Q: What is the target, and where on it does the binder sit?

A: It is a bacterial DUF6935 domain-containing protein, possibly just one domain of it. The site combines strands and a helical patch with loops rich in polar and charged residues.

Q: Here is the target sequence: MDTTPRTETFTFNALPKNLAEMKALPEASLNTPHKTAALCVAALCNINNDLNATWEMLEYLNGPTQWSQSQKELVNRRLLKSKDNKSYITYAFFDGATPANSYTPTMPYTIKVTSDKNSFSEDGGYKWAKVYLHSGGADSPAPITMRYKESTGRWFVTNVMIALTDIRTPADKDPWK

The starting binder is this antibody Fv: VH: QVQLQQSGPGLVKPSGTLSLTCAVSGAFISDSDFLSWVRQSPGRGLEWIGGIYPFGFTNYSPSLKSRVTMSVDQPKNQFSLHLTSVTAADTAVYYCARRRQGSAYWGQGTLVTVSS VL: DIQLTQSPSSLSVSVGDRVTITCRASQAVEKYLAWYQQKPGKAPKLLLYAASNLASGVPSRFSGSGSGTDFTLTISSLQPEDFATYYCQHLFMYHFFGGGTKVEIK

Predicted starting complex, target first:
Amino acid sequence: MDTTPRTETFTFNALPKNLAEMKALPEASLNTPHKTAALCVAALCNINNDLNATWEMLEYLNGPTQWSQSQKELVNRRLLKSKDNKSYITYAFFDGATPANSYTPTMPYTIKVTSDKNSFSEDGGYKWAKVYLHSGGADSPAPITMRYKESTGRWFVTNVMIALTDIRTPADKDPWK
Amino acid sequence: QVQLQQSGPGLVKPSGTLSLTCAVSGAFISDSDFLSWVRQSPGRGLEWIGGIYPFGFTNYSPSLKSRVTMSVDQPKNQFSLHLTSVTAADTAVYYCARRRQGSAYWGQGTLVTVSS
Amino acid sequence: DIQLTQSPSSLSVSVGDRVTITCRASQAVEKYLAWYQQKPGKAPKLLLYAASNLASGVPSRFSGSGSGTDFTLTISSLQPEDFATYYCQHLFMYHFFGGGTKVEIK
Repeated sequence: MDTTPRTETFTFNALPKNLAEMKALPEASLNTPHKTAALCVAALCNINNDLNATWEMLEYLNGPTQWSQSQKELVNRRLLKSKDNKSYITYAFFDGATPANSYTPTMPYTIKVTSDKNSFSEDGGYKWAKVYLHSGGADSPAPITMRYKESTGRWFVTNVMIALTDIRTPADKDPWK
Repeated sequence: QVQLQQSGPGLVKPSGTLSLTCAVSGAFISDSDFLSWVRQSPGRGLEWIGGIYPFGFTNYSPSLKSRVTMSVDQPKNQFSLHLTSVTAADTAVYYCARRRQGSAYWGQGTLVTVSS
Repeated sequence: DIQLTQSPSSLSVSVGDRVTITCRASQAVEKYLAWYQQKPGKAPKLLLYAASNLASGVPSRFSGSGSGTDFTLTISSLQPEDFATYYCQHLFMYHFFGGGTKVEIK
């Protein structure tokens, strides 16, 4: 387990639309928390295209202990067109996406995920990670938390909620601008 | 119109626990708020202690992490700081703050003195 | 840990002067940098966020620039109410402050 402070950069020519496409990506090994974080953002971008396929991808990334129903409801409430309609948040973590350009990423989709010297910890006999997503619409990097499964060497997302809550409204969705 | 009002004792004995509460008025604490604590002592300037989001995610300064606990009481519209095992080096003016994209609101400051 | 070094630590200036304060990070913090003004006996006040965005209600004579490691706060024409101490803060991982710059009126 490499705990060296670093930024891993991930590039996608197209985002996965279902679990089969996700598993075909090298990042689907989930052997760094950075890979799992990048795929979590990529999966969330599909939520208004195919809700069921998106949750199949997220359940792969959430691992053996699934998120609570209230966490799942918050994700759907925030991002679905029929609810808060804030799916721009998920594109906000790609390079080039800013409030001024309605979070339109520079192609190909590029996402950076950062860890520091304190990103990795052990508690309760388990290994944990906190890595950071970057956005042109945020005042600070957004943390995303992970838990390690020793038997597979894989990292799974335990909390993405901050990344979904603290992104500036794009100019074209702000009725007061 | 958003106001942060601090409360808590201004004198704490060495090895004791410093406990401060920040009450928010003029707005409800929401899931977008990063609720933080900053202290300032003569000769050291502003020092970030850490912060918390209402659903419990914490980010503590590495040098203080072992002694710091923060909490949010959303029904009371309040958040709190606990700093254990205090010494004279912890004497400072303590500020609470509510940070949201593009804005920050601060409490009035509380001088906490660590003395026998 | 990413340290912030502000310069100068203090300066004496006249009303109407252009004031430039610098903040240097020991490692890149992209644009995750804020500036604060603090007057004696008061809490800090947010001036700028994300390096260059002016906070609500802050006069346009304040501006910020920079990215990565080198950042600048500029006051284009100093006013009497701008006498204060100015702090930078990065928000990259932890939210550490710089040492401050005291702006004194000559």

How should I read your answers?

A: All structures and outcomes here are computed predictions, not measurements. Numbering runs sequentially along each chain. Binder residues are marked heavy-chain or light-chain, and unmarked ones belong to the target. Each mutant is compared with the parent, the best design so far.

Q: Is heavy-chain D33N affinity-enhancing, affinity-reducing or neutral?

A: Affinity-enhancing, by prediction, so it becomes the parent. The aspartate in CDR-H1 has no steady target contact, whereas asparagine hydrogen-bonds to the T165 backbone. An amide can donate that bond, and losing a negative charge near D166 may also help. Nearby contacts rearrange: heavy-chain Q101, for example, gains hydrogen bonds to T169, while heavy-chain G102 loses its bond to D139.

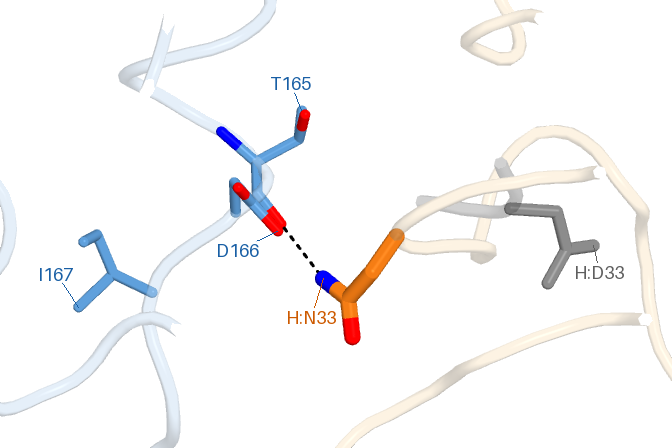
Heavy-chain D33N is shown near T165, D166 and I167, with the old side chain gray, the new one orange and target residues blue. Here and below, any dashes link polar atoms that lie close in one sampled model; only those that persist from model to model count as bonds in the text.

Q: If the binder carried light-chain Y32K, would binding get stronger?

A: No, it is predicted to weaken, so the parent stays. This CDR-L1 tyrosine lies against D139, S140 and P141 and hydrogen-bonds to H134 and the S135 backbone. Lysine keeps most of that, trading the H134 bond for one to the A138 backbone. It forms no salt bridge with D139, and its flexibility may be a cost.

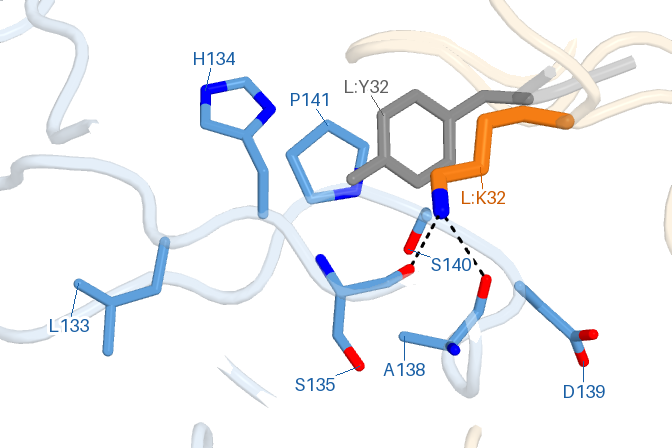
Light-chain Y32K is shown with H134, S135 and A138 through P141.

Q: What would you expect from heavy-chain F57D?

A: Expect roughly unchanged binding, and the parent stays. The CDR-H2 phenylalanine covers K130, P143, T145 and I162, while aspartate reaches only I162. The contacts don't explain why that costs so little, but the ring appears dispensable.

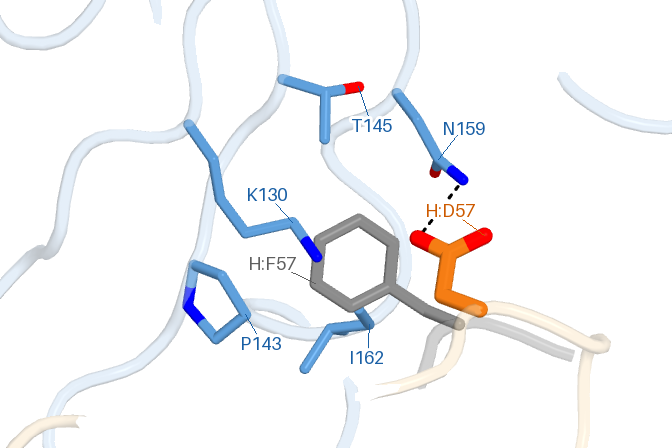
Heavy-chain F57D is shown with K130, P143, T145, N159 and I162.

Q: How would binding shift with heavy-chain Y53I?

A: It would likely weaken, so tyrosine stays. Both side chains touch P143 and I162 from CDR-H2. Elsewhere, heavy-chain Q101 loses its bond to the T169 backbone and heavy-chain G102 regains D139. A flat ring may fit this surface better than a branched chain, though the contacts don't establish that.

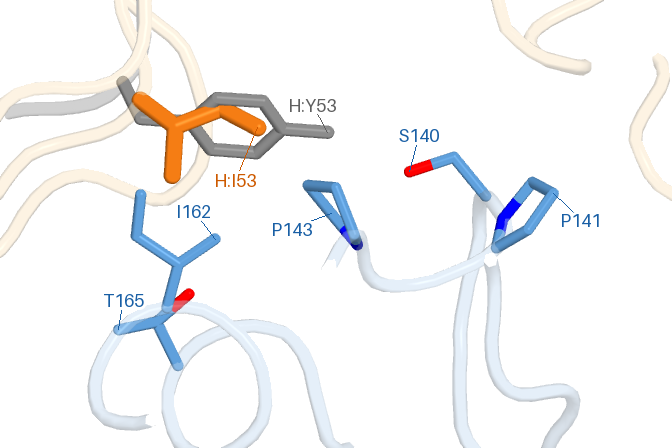
Heavy-chain Y53I is shown with S140, P141, P143, I162 and T165.

Q: I'm worried heavy-chain T58V might wreck binding. Should I be?

A: No, it is predicted to leave binding about the same, and it isn't kept. Threonine and valine are similar in size, and either only grazes K130 from CDR-H2. Heavy-chain Q101 loses its T169 bonds without evident cost.

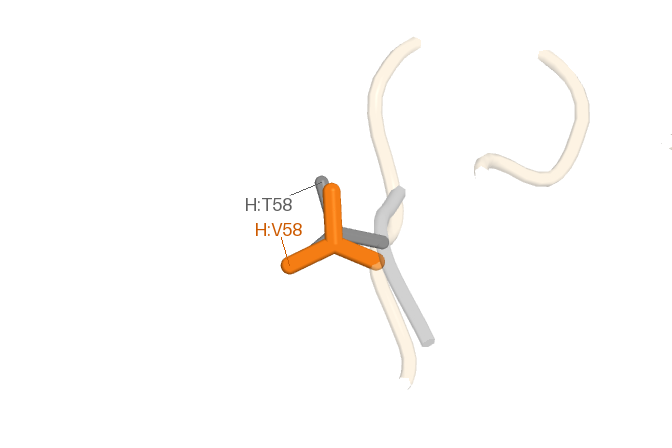
Heavy-chain T58V is shown with no target residue near enough to draw.

Q: How would you classify light-chain Y32Q?

A: Strongly affinity-reducing, by prediction, so it is dropped. Tyrosine rests along D139 through P141 and bonds to H134 and S135, but with glutamine the complex has no reliable placement, so there are no new contacts to compare. Like lysine, this flexible polar side chain may suit the loop poorly.

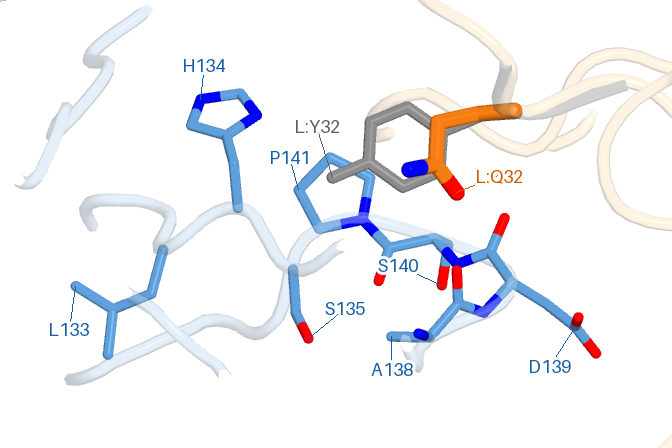
Light-chain Y32Q is shown with H134, S135 and A138 through P141.

Q: Would light-chain A50F make binding stronger?

A: Yes, it is predicted to, and this mutant becomes the parent. The CDR-L2 alanine only brushes R168, while phenylalanine reaches G136. Glycine leaves its backbone exposed, which plausibly gives the ring a surface to rest on.

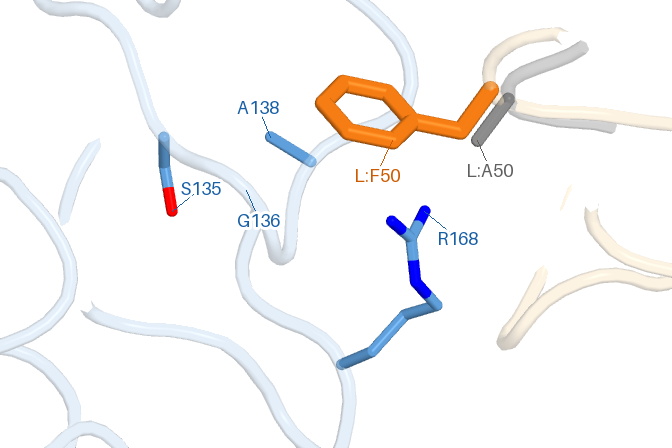
Light-chain A50F is shown with S135, G136, A138 and R168.

Q: What should I expect from light-chain M93I?

A: Expect stronger binding, and the substitution carries forward. Methionine in CDR-L3 touches T114, D116 and Y132, and isoleucine keeps only D116 and Y132. Added contact therefore isn't the explanation. A stiffer hydrophobic side chain may lose less freedom as it settles against Y132.

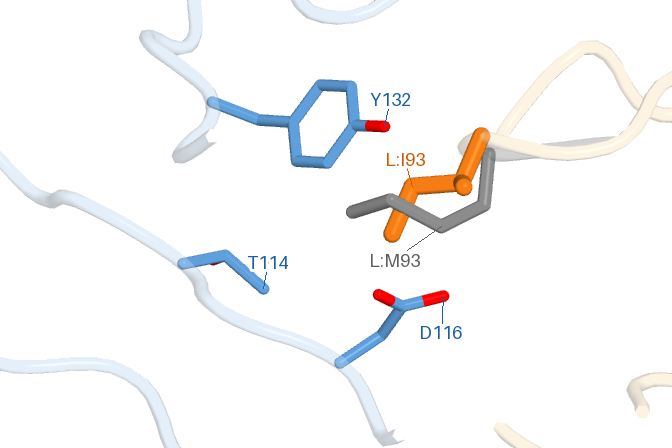
Light-chain M93I is shown with T114, D116 and Y132.

Q: How would binding shift if that position then took on light-chain I93D?

A: It would likely weaken sharply, so isoleucine stays. Aspartate gives up the packing against D116 and Y132 and puts a negative charge beside D116, where repulsion is a likely cost. The salt bridge from light-chain D1 to K117 also disappears.

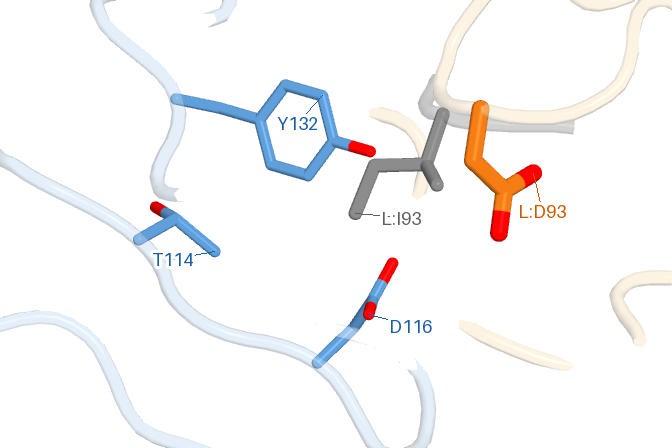
Light-chain I93D is shown with T114, D116 and Y132.

Q: Should I worry about light-chain F50L?

A: Yes, binding is predicted to worsen, so phenylalanine stays. Leucine contacts A138 and D139 instead of G136. Since alanine also misses G136, reaching that glycine may matter more than simply being hydrophobic.

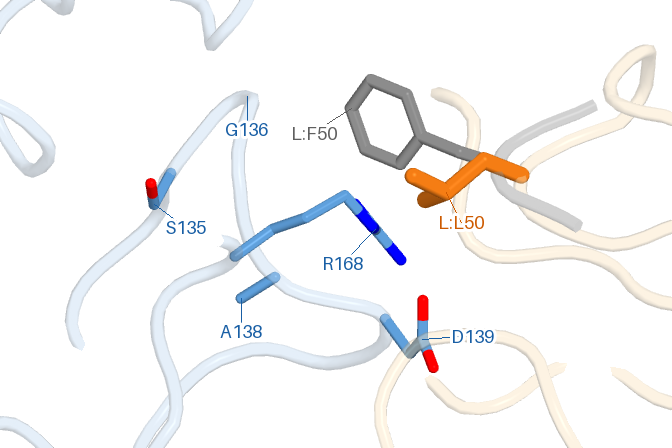
Light-chain F50L is shown with S135, G136, A138, D139 and R168.

Q: How would you classify heavy-chain F28S, F57L and S103E together?

A: Affinity-enhancing in the prediction, and all three enter the parent. Heavy-chain positions 28 in CDR-H1 and 103 in CDR-H3 have no steady target contact before or after. In the outgoing parent, heavy-chain F57 touches only T145 and I162, and leucine adds K130 and P143. Heavy-chain G102 bonds to D139 again and light-chain F50 gains A138, while heavy-chain Q101 loses T169. Leucine's fit may contribute, but no single substitution can be credited.

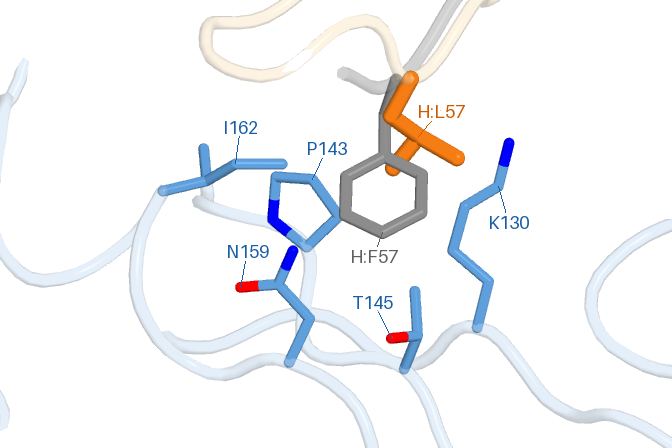
Heavy-chain F57L is shown with K130, P143, T145, N159 and I162.

Q: If the binder carried light-chain Y32N, would binding get stronger?

A: No, predicted binding stays about the same, and the parent is retained. Asparagine loses tyrosine's S140 contact and S135 backbone bond, but still touches D139 and P141 and bonds to the D139 backbone. That bond may compensate, so a ring isn't essential. Asparagine's shorter reach might explain why it differs from glutamine, though the parent has also changed.

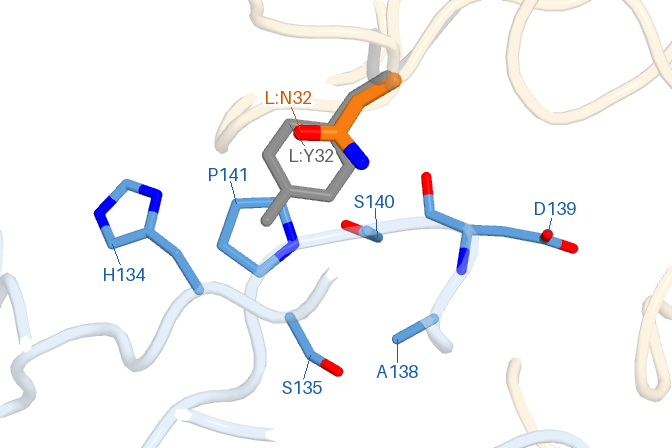
Light-chain Y32N is shown with H134, S135 and A138 through P141.

Q: What would you expect from heavy-chain L57G combined with light-chain Y49E and L91I?

A: Expect much weaker binding, so none is kept. In the parent, heavy-chain L57 covers the patch around P143 and I162, light-chain Y49 in the framework lies against R168, and light-chain L91 in CDR-L3 touches S140. The mutant cannot be placed on the target with confidence. Glycine removes a side chain, glutamate replaces a ring with a charge, and isoleucine moves a branch, but their effects can't be separated.

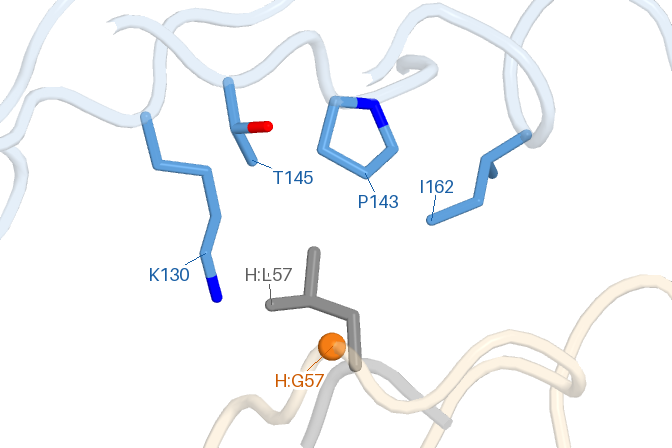
Heavy-chain L57G is shown with K130, P143, T145 and I162.

Q: How would binding shift with light-chain Y32F?

A: It would probably not shift, and tyrosine stays. Removing the hydroxyl costs the S135 backbone bond, but the ring still lies along D139 through P141 and also touches H134. The hydroxyl appears optional.

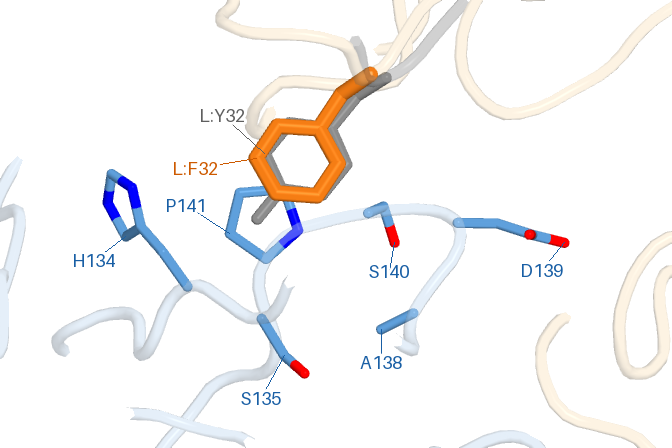
Light-chain Y32F is shown with H134, S135 and A138 through P141.

Q: Which design comes out best?

A: The one with heavy-chain F28S, D33N, F57L and S103E and light-chain A50F and M93I. It is predicted to bind far better than the start, with a confidently modelled interface.

Its sequence is: VH: QVQLQQSGPGLVKPSGTLSLTCAVSGASISDSNFLSWVRQSPGRGLEWIGGIYPFGLTNYSPSLKSRVTMSVDQPKNQFSLHLTSVTAADTAVYYCARRRQGEAYWGQGTLVTVSS VL: DIQLTQSPSSLSVSVGDRVTITCRASQAVEKYLAWYQQKPGKAPKLLLYFASNLASGVPSRFSGSGSGTDFTLTISSLQPEDFATYYCQHLFIYHFFGGGTKVEIK

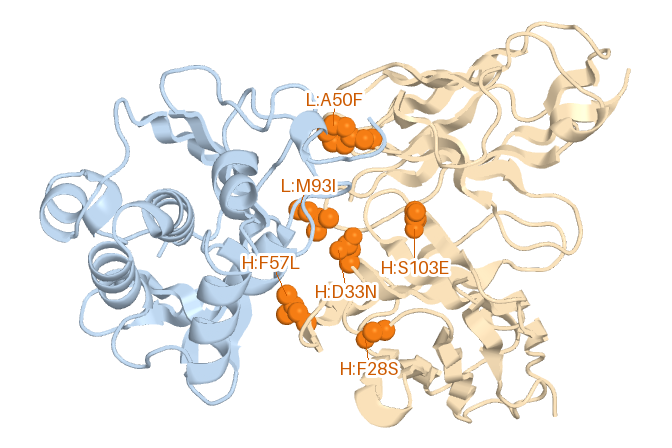
The final complex is shown with the target pale blue, the binder pale orange and side chains that differ from the start as orange spheres.

Q: So what does this target want from a binder?

A: The predictions favor a neutral hydrogen-bond donor at heavy-chain 33 for the T165 backbone, an aromatic ring at light-chain 50 over G136, and a branched hydrophobic residue at light-chain 93 against Y132. They prefer tyrosine to isoleucine at heavy-chain 53, beside P143 and I162. Light-chain 32 accepts tyrosine, phenylalanine or asparagine along the D139 loop, and heavy-chain 57, a leucine in the best design, also tolerates phenylalanine or aspartate.

Heavy-chain F55 on the helical patch and the salt bridges from heavy-chain R99 to D139 and light-chain D1 to K117 also carry the modelled interface, though no mutant tests those residues directly.

The predictions disfavor a negative charge at light-chain 93 beside D116, lysine or glutamine at light-chain 32, leucine in place of the ring at light-chain 50, and the combination of heavy-chain L57G with light-chain Y49E and L91I.